# Substitutions in a nanobody designed against Bacillus subtilis YozK

The target, from the Bacillus subtilis DNA repair protein homolog YozK: MTDYSQFPRENILCVDMKSFYASVSAVAMGLNPLTCYLAVVGNTDRQGSVVLAASPALKKDFGIKTGSRLFEIPEDPRIYIVNPQMKLFIRVSTEITKLFYRFVPEKCVHTYSID

The starting nanobody (VHH): QLQLVESGGGLVQPGGSLRLSCEASGFTISTYLMGWYRQAPGKQRELVAFILPLGTIYYADSVKGRFTISRDNAKNTVYLQMNSLRPEDTAIYYCAATGFRGGEYKNYWGKGTPVTVSS

Co-folded model of the target and the binder:
């Protein structure tokens, strides 16, 4: 039985597919998923393309969220814009979820439901 | 006192090979995502390859088939074997560790090792 009493409560992750997609992308880029600015955009070559996932800090500090358009993202060098990589996500999501499992209750992790 | 130290960079001709090493101290690499990243002048840092604690490996498309990431837990070291090097592989190569320490998400970075591929 994992003892969760030593974890800060605000660091416990209850995530959905959108948030987890941004988190996996951030981890792959060597970024902290909690503090980085990252948007997953369907087609980075098209300015009207939709933001599919945004990191929590990007939402908080820039107001960019799922459903925003690529042209709404400011030209700030701190902001990472990436295409979706479904093969990366599928390949790593199980093991990254096991990593999160060490620090959150099982009932809080919902990222396995892609359908 | 957590530290990552890269070595093995240098000047090499196109088609050549280099082996980068990243030795960690102050923590055990087996519980961290260990990755290699690179940054060329005027470009954003990009992922090259990483290896997850349970052994899952991912490579960027630009290096797949030419580069091999590996680790030696006994030496607390991660390697990047770079074969068939091209001028576009020229960059500073960084080793990074990503994981949890004391309940917090942590990123640790080395200082980088320069790699130059030129005639």
């Amino acid at each position: 039985m994992t003892d969760y009493s030593q974890f800060p409560r605000e660091n416990i992750l209850c995530v959905d597919m959108k948030s987890f997609y941004a988190s996996v992308s951030a981890v792959a880029m060597g970024l902290n998923p909690l503090t980085c600015y990252l948007a997953v955009v369907g087609n980075t070559d098209r300015q009207g393309s939709v933001v599919l996932a945004a990191s929590p800090a990007l939402k908080k500090d820039f107001g960019i969220k799922t459903g925003s358009r690529l042209f709404e993202i400011p030209e700030d060098p701190r902001i990472y814009i990436v295409n979706p990589q479904m093969k990366l996500f599928i390949r790593v999501s199980t093991e990254i979820t096991k990593l999160f499992y060490r620090f959150v209750p099982e009932k809080c992790v919902h990222t396995y439901s892609i359908d | 006192q957590l530290q990552l130290v890269e070595s093995g960079g240098g000047l090499v001709q196109p088609g050549g090979s280099l082996r980068l090493s990243c030795e960690a101290s102050g923590f055990t690499i087996s519980t961290y995502l260990m990755g290699w990243y690179r940054q060329a002048p005027g470009k954003q840092r990009e992922l090259v390859a990483f290896i997850l604690p349970l052994g899952t490996i991912y490579y960027a498309d630009s290096v797949k088939g030419r580069f091999t990431i590996s680790r030696d837990n006994a030496k607390n070291t991660v390697y990047l074997q770079m074969n068939s090097l091209r001028p576009e592989d020229t960059a500073i190569y960084y080793c990074a560790a990503t994981g949890f320490r004391g309940g917090e998400y942590k990123n640790y970075w080395g200082k980088g090792t320069p790699v130059t591929v030129s005639s």

Residues are numbered sequentially along each chain, not by an antibody scheme. The site on the target had two parts. One included helical Val24, Val27 and Ala28 and the loop from Gly30 to Leu34. The other was a mostly helical stretch from Gln85 to Arg102, where Leu88, Val92 and Leu99 lay among charged side chains. All structures and effects described here are model predictions, untested by experiment.

## Step 1: p.Leu33Trp

The p.Leu33Trp variant was predicted to form a far tighter complex than the starting nanobody, which had no reliable placement on the target. The new CDR1 tryptophan lay against target Val27 and Val92, so its broad indole probably bridged the two parts of the site. This variant became the parent sequence, the best design so far and the basis for further substitutions.

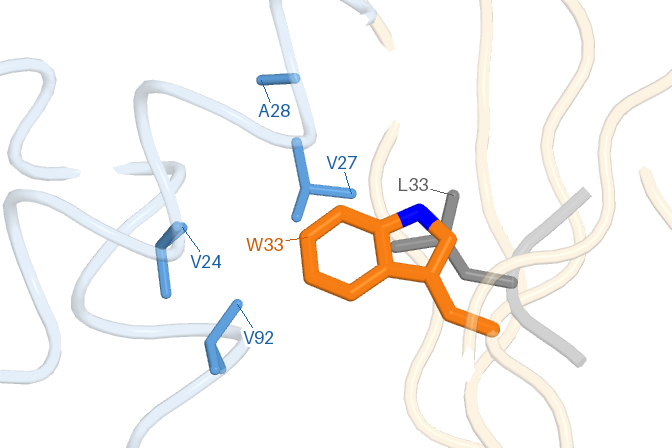
The p.Leu33Trp substitution, with the old side chain in gray, the new one in orange, and target Val24, Val27, Ala28 and Val92 in blue. These views use one predicted model apiece and draw its polar contacts as dashes; a bond that most other predictions lack is treated as absent in the text.

## Step 2: p.Thr56Lys

The p.Thr56Lys variant was expected to bind far less strongly than the parent sequence. In CDR2, Thr56 had rested against target Arg91 and Glu95 and hydrogen-bonded to Glu95 and Lys98. With lysine, no dependable binding mode emerged, perhaps because a long cation fitted poorly between the target's basic residues. Threonine stayed.

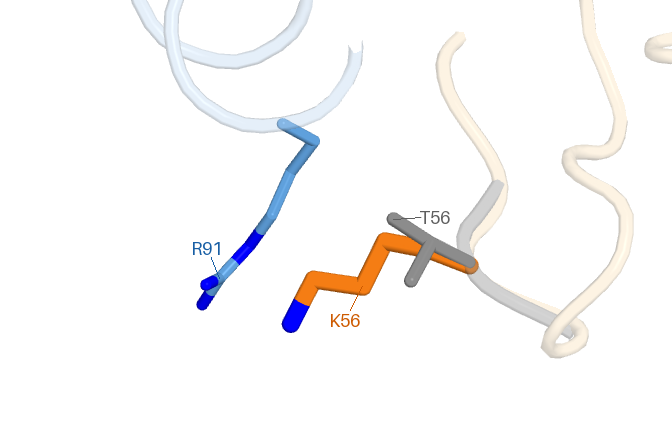
The p.Thr56Lys substitution near target Arg91, with the old binder superimposed on the new pose.

## Step 3: p.Leu54Gly

The computed outcome of p.Leu54Gly was a loss of binding. This CDR2 leucine had nestled against target Glu95, Lys98, Leu99 and Arg102, whereas glycine kept only the backbone hydrogen bond to Glu95. Binder Thr56 and Ile57 also lost backbone hydrogen bonds, suggesting that leucine both covered surface and steadied the loop. It was retained.

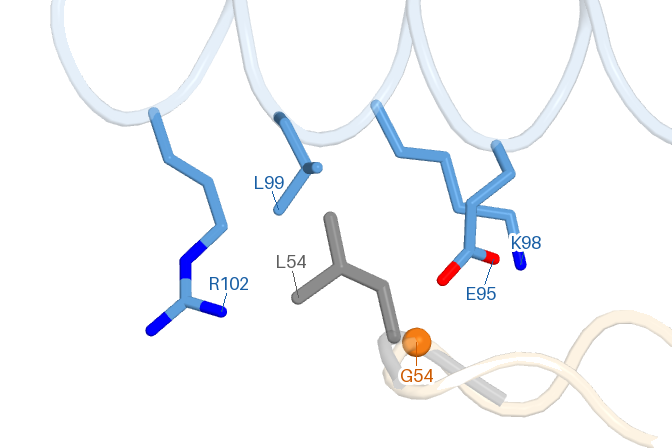
The p.Leu54Gly substitution with target Glu95, Lys98, Leu99 and Arg102.

## Step 4: p.Trp33Tyr

With p.Trp33Tyr, the modelled complex was less tight than that of the parent sequence. Tryptophan had reached target Val27 and Val92, but tyrosine made no consistent contact, and binder Phe50 came away from target Leu88. An aromatic ring alone was apparently insufficient, and new contacts from binder Thr31 and Arg45 did not compensate. The substitution was dropped.

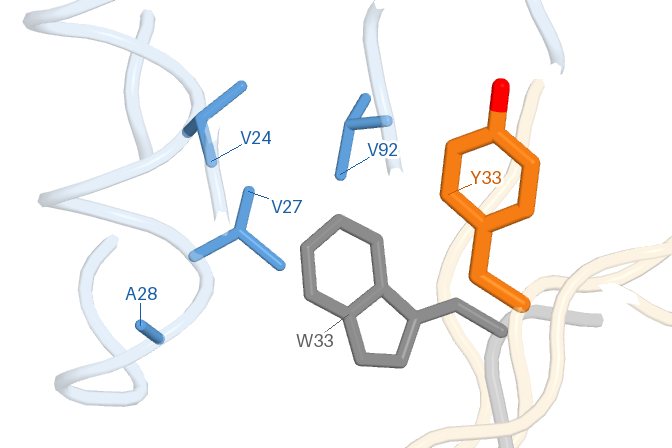
The p.Trp33Tyr substitution with target Val24, Val27, Ala28 and Val92.

## Step 5: p.Thr56Arg

The p.Thr56Arg variant was predicted to bind much less strongly and was discarded. Like lysine, arginine left the nanobody without a convincing placement. Either could in principle pair with target Glu95, but the position seemed to need threonine's compact shape and short-range hydrogen bonding more than an opposite charge.

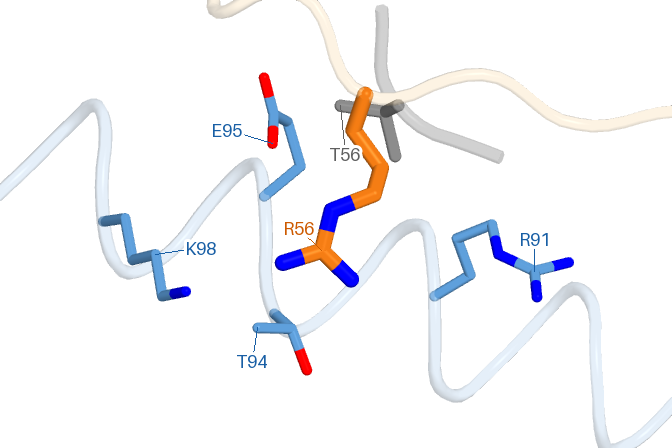
The p.Thr56Arg substitution with target Arg91, Thr94, Glu95 and Lys98.

## Step 6: p.Phe50Ile

The result of p.Phe50Ile was no real change in predicted binding. The CDR2 phenylalanine had contacted target Leu88 and Val92, while isoleucine only grazed Leu88. Binder Phe100 gained contact with target Val27, which may have offset the loss. The parent sequence kept Phe50.

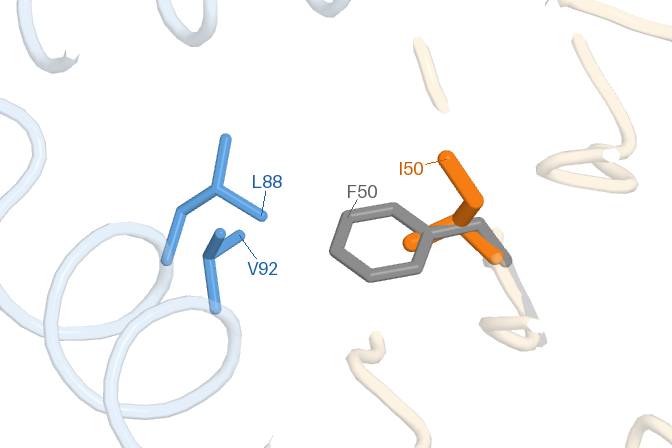
The p.Phe50Ile substitution with target Leu88 and Val92.

## Step 7: p.Thr98Ser

The complex with the p.Thr98Ser variant was computed to be tighter, and this became the parent sequence. In CDR3, threonine had pressed against target Val27, which serine merely brushed. Reduced contact does not itself explain the gain, although removing a methyl group may have let neighbouring side chains settle.

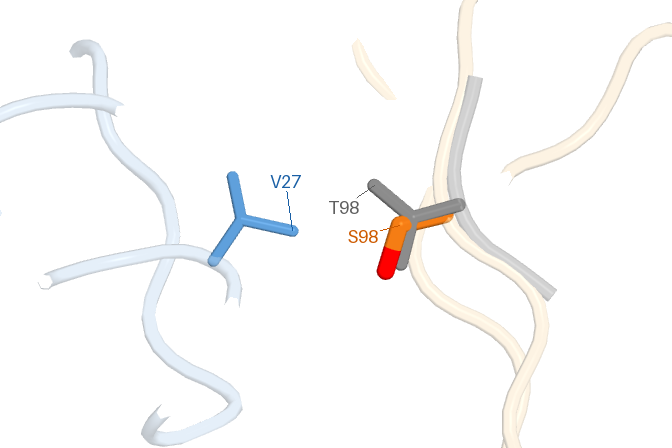
The p.Thr98Ser substitution beside target Val27.

## Step 8: p.Trp33Thr

The p.Trp33Thr variant was expected to bind less strongly and was not kept. Tryptophan by now covered target Ala28 as well as Val27 and Val92, whereas threonine had no lasting contact. Binder Leu52 also lost its hold on target Val92. Taken with leucine and tyrosine, this suggested that the position needed the reach of the indole.

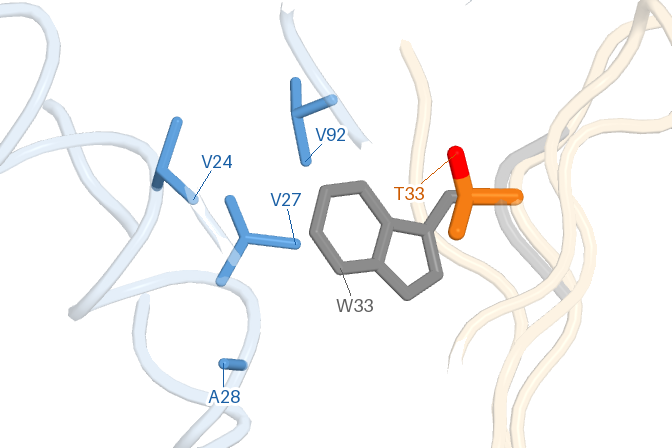
The p.Trp33Thr substitution with target Val24, Val27, Ala28 and Val92.

## Step 9: p.Tyr58Gln

The modelled outcome of p.Tyr58Gln was weaker binding. The CDR2 tyrosine had lain across target Lys87, Leu88 and Arg91. Glutamine still touched Leu88 and hydrogen-bonded to Arg91, but gave up the packing against both basic residues, and binder Leu54 and Thr56 lost contacts too. A flat ring probably suited the aliphatic stems of lysine and arginine better, and tyrosine remained.

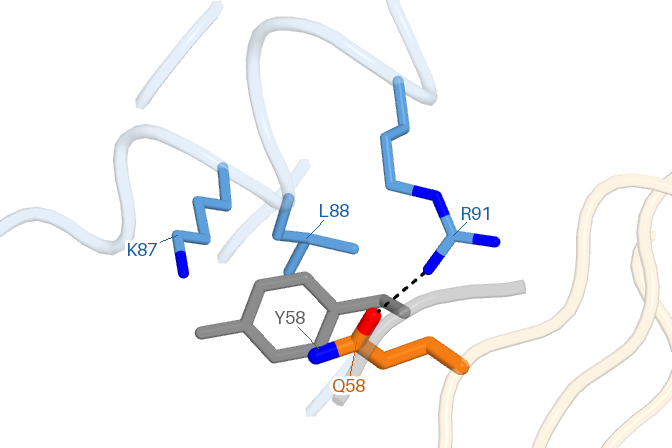
The p.Tyr58Gln substitution with target Lys87, Leu88 and Arg91.

## Step 10: p.Leu54Gly

Repeated in the parent sequence carrying Ser98, p.Leu54Gly again gave a looser predicted complex and was dropped. The backbone hydrogen bond to target Glu95 survived, but the packing against Glu95, Lys98, Leu99 and Arg102 disappeared. The same result in both backgrounds strengthened the case for the leucine side chain.

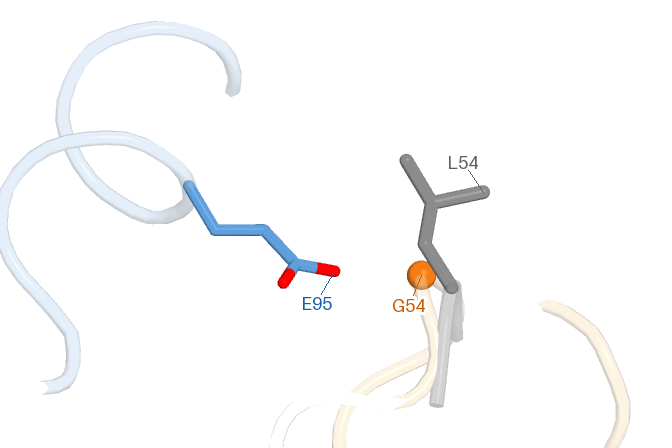
The p.Leu54Gly substitution near target Glu95, with the old binder overlaid on the new pose.

## Step 11: p.Leu54Asn

The p.Leu54Asn variant was computed to bind less strongly, so leucine stayed. Asparagine hydrogen-bonded to target Glu95 but reproduced none of leucine's packing. The nanobody shifted, and its Trp33 and Leu52 both left target Val92. Since asparagine roughly resembles leucine in shape, nonpolar character seemed to matter here.

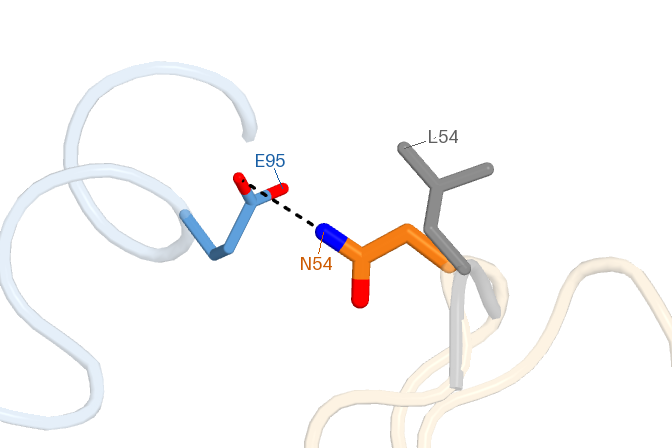
The p.Leu54Asn substitution near target Glu95, with the old binder superimposed on the new pose.

## Step 12: p.Tyr105Leu

The predicted result of p.Tyr105Leu was a large loss of binding. This CDR3 tyrosine had leaned on target Asn32 and Pro33, and with leucine the nanobody could not be placed reliably. Aromatic rings often stack well on proline, an interaction that a branched aliphatic chain probably could not replace. The parent sequence was unchanged.

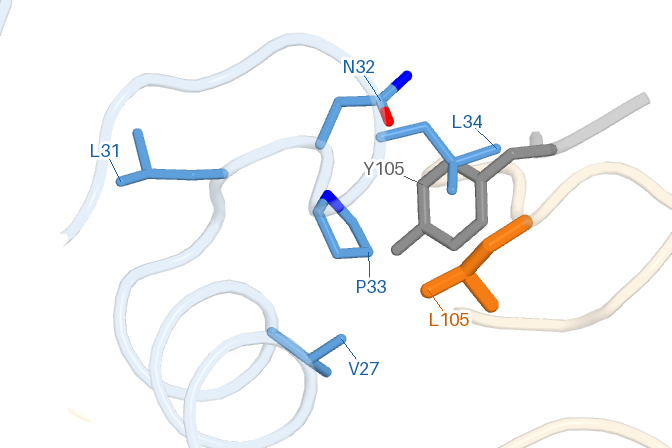
The p.Tyr105Leu substitution with target Val27, Leu31, Asn32, Pro33 and Leu34.

## Step 13: p.Gly55Asn

The p.Gly55Asn variant formed a slightly tighter complex in the model and became the parent sequence. At this CDR2 position, glycine and asparagine alike made only glancing contact with target Glu95 and Lys98. Those contacts did not explain the small gain, though replacing glycine might have restrained the loop.

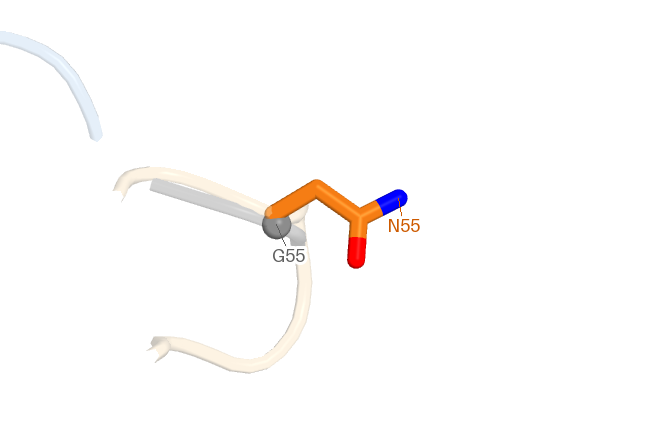
The p.Gly55Asn substitution, with no target residue near enough to be drawn.

## Step 14: p.Tyr105Leu

With Asn55 in place, the p.Tyr105Leu variant was again expected to bind far less strongly and was discarded. Tyrosine had contacted target Val27 in addition to Asn32 and Pro33, and leucine once more left no trustworthy binding mode. The small gain in CDR2 evidently had not relieved the dependence on this ring.

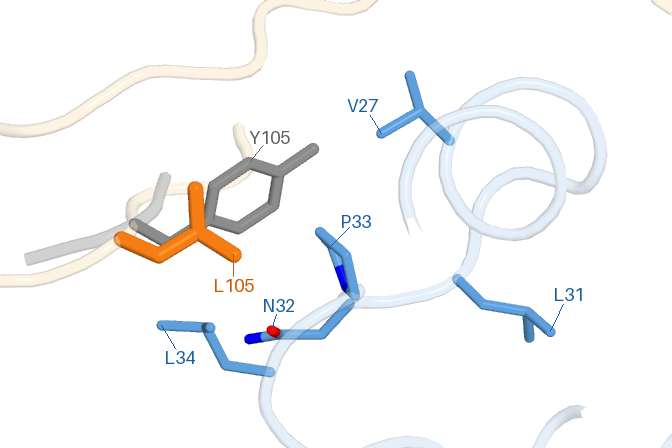
The p.Tyr105Leu substitution beside target Val27, Leu31, Asn32, Pro33 and Leu34.

## Step 15: p.Leu52His

The outcome of p.Leu52His was a steep fall in computed binding. In CDR2, Leu52 had fitted against target Val92 and Glu95, whereas the histidine variant had no well-defined position on the target. A rigid, polar imidazole may have been a poor match for the valine surface. Leucine was kept.

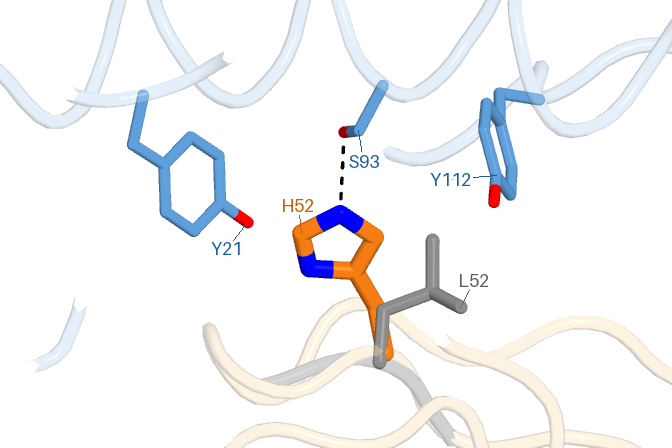
The p.Leu52His substitution with target Tyr21, Ser93 and Tyr112, and the old binder overlaid on the new pose.

## Step 16: p.Asn55Arg

The complex with p.Asn55Arg was predicted to be less tight, and asparagine remained. Both side chains only skimmed target Glu95 and Lys98, so the local contacts offered no explanation. Farther away, binder Trp33 and Tyr37 lost contact with target Ala28, which hinted at poorer seating despite new contacts from binder Thr31 and Thr56.

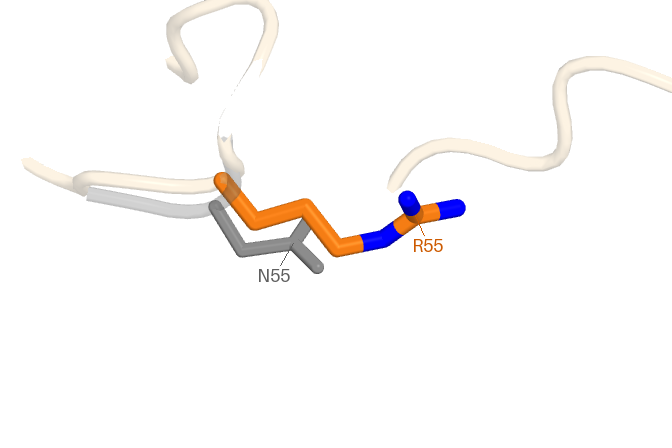
The p.Asn55Arg substitution, with no target residue close enough to appear.

## Step 17: p.Leu54Asp

The p.Leu54Asp variant bound far less strongly in the model and was dropped. Aspartate forfeited leucine's packing and backbone hydrogen bonds and put a negative charge near target Glu95. The nanobody moved, drawing its Trp33 and Tyr37 off target Ala28. Charge repulsion probably explained why aspartate cost more than glycine or asparagine had.

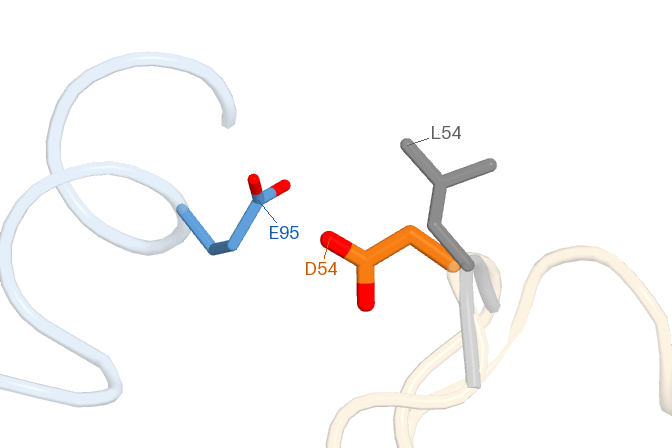
The p.Leu54Asp substitution near target Glu95, with the old binder superimposed on the new pose.

## Step 18: p.Phe100Arg

The predicted effect of p.Phe100Arg was a loss of binding. The CDR3 phenylalanine had rested on target Leu34, which arginine scarcely reached, and binder Trp33 lost contact with target Ala28 and Val92. A nonpolar ring was presumably the better partner for leucine, and Phe100 stayed.

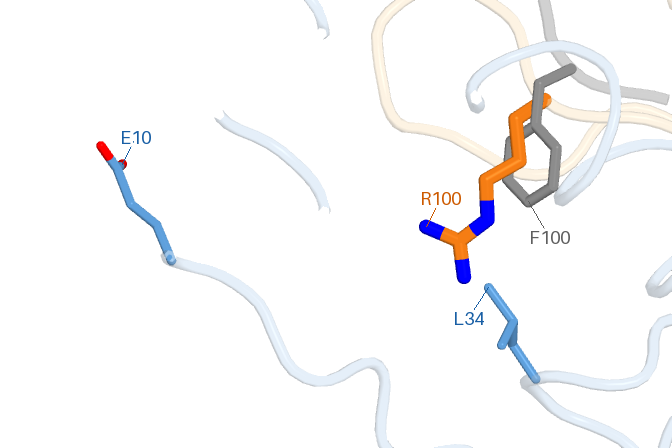
The p.Phe100Arg substitution with target Glu10 and Leu34.

## The resulting nanobody: p.Leu33Trp + p.Gly55Asn + p.Thr98Ser

The best sequence overall: QLQLVESGGGLVQPGGSLRLSCEASGFTISTYWMGWYRQAPGKQRELVAFILPLNTIYYADSVKGRFTISRDNAKNTVYLQMNSLRPEDTAIYYCAASGFRGGEYKNYWGKGTPVTVSS

This design was predicted to bind far better than the starting nanobody, although confidence in its modelled interface was only moderate.

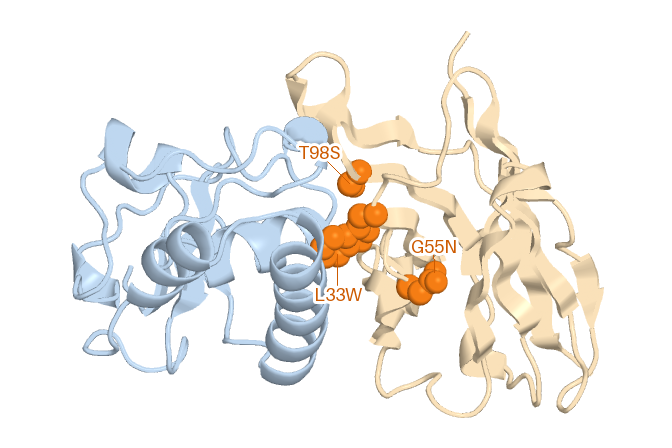
The whole final complex, with the target in pale blue, the binder in pale orange, and the side chains from p.Leu33Trp + p.Gly55Asn + p.Thr98Ser as orange spheres.

## What the predictions favored against YozK

The predictions favored tryptophan at binder position 33, spanning target Val27, Ala28 and Val92. Along the target's charged helix, they favored nonpolar leucines at binder positions 52 and 54, a compact hydrogen-bonding threonine at 56 and a tyrosine ring at 58. The target loop from Asn32 to Leu34 was best served by the binder's aromatic Phe100 and Tyr105. Serine was preferred to threonine at binder position 98 and asparagine slightly to glycine at 55, while position 50 tolerated isoleucine.

The final model also had hydrogen bonds from binder Tyr37 to the backbone of target Val27 and Ala28, from binder Asn107 to that of target Gly30, and from the backbone of binder Ile57 to target Arg91. Binder Asp61 formed a salt bridge with target Lys87. These positions were never varied, so their importance remained unknown.

The predictions argued against smaller side chains at binder position 33, long cations at 55, 56 or 100, histidine at 52, and loss of the ring at 58 or 105. At position 54 they disfavored glycine and polar replacements, above all a negative charge beside target Glu95.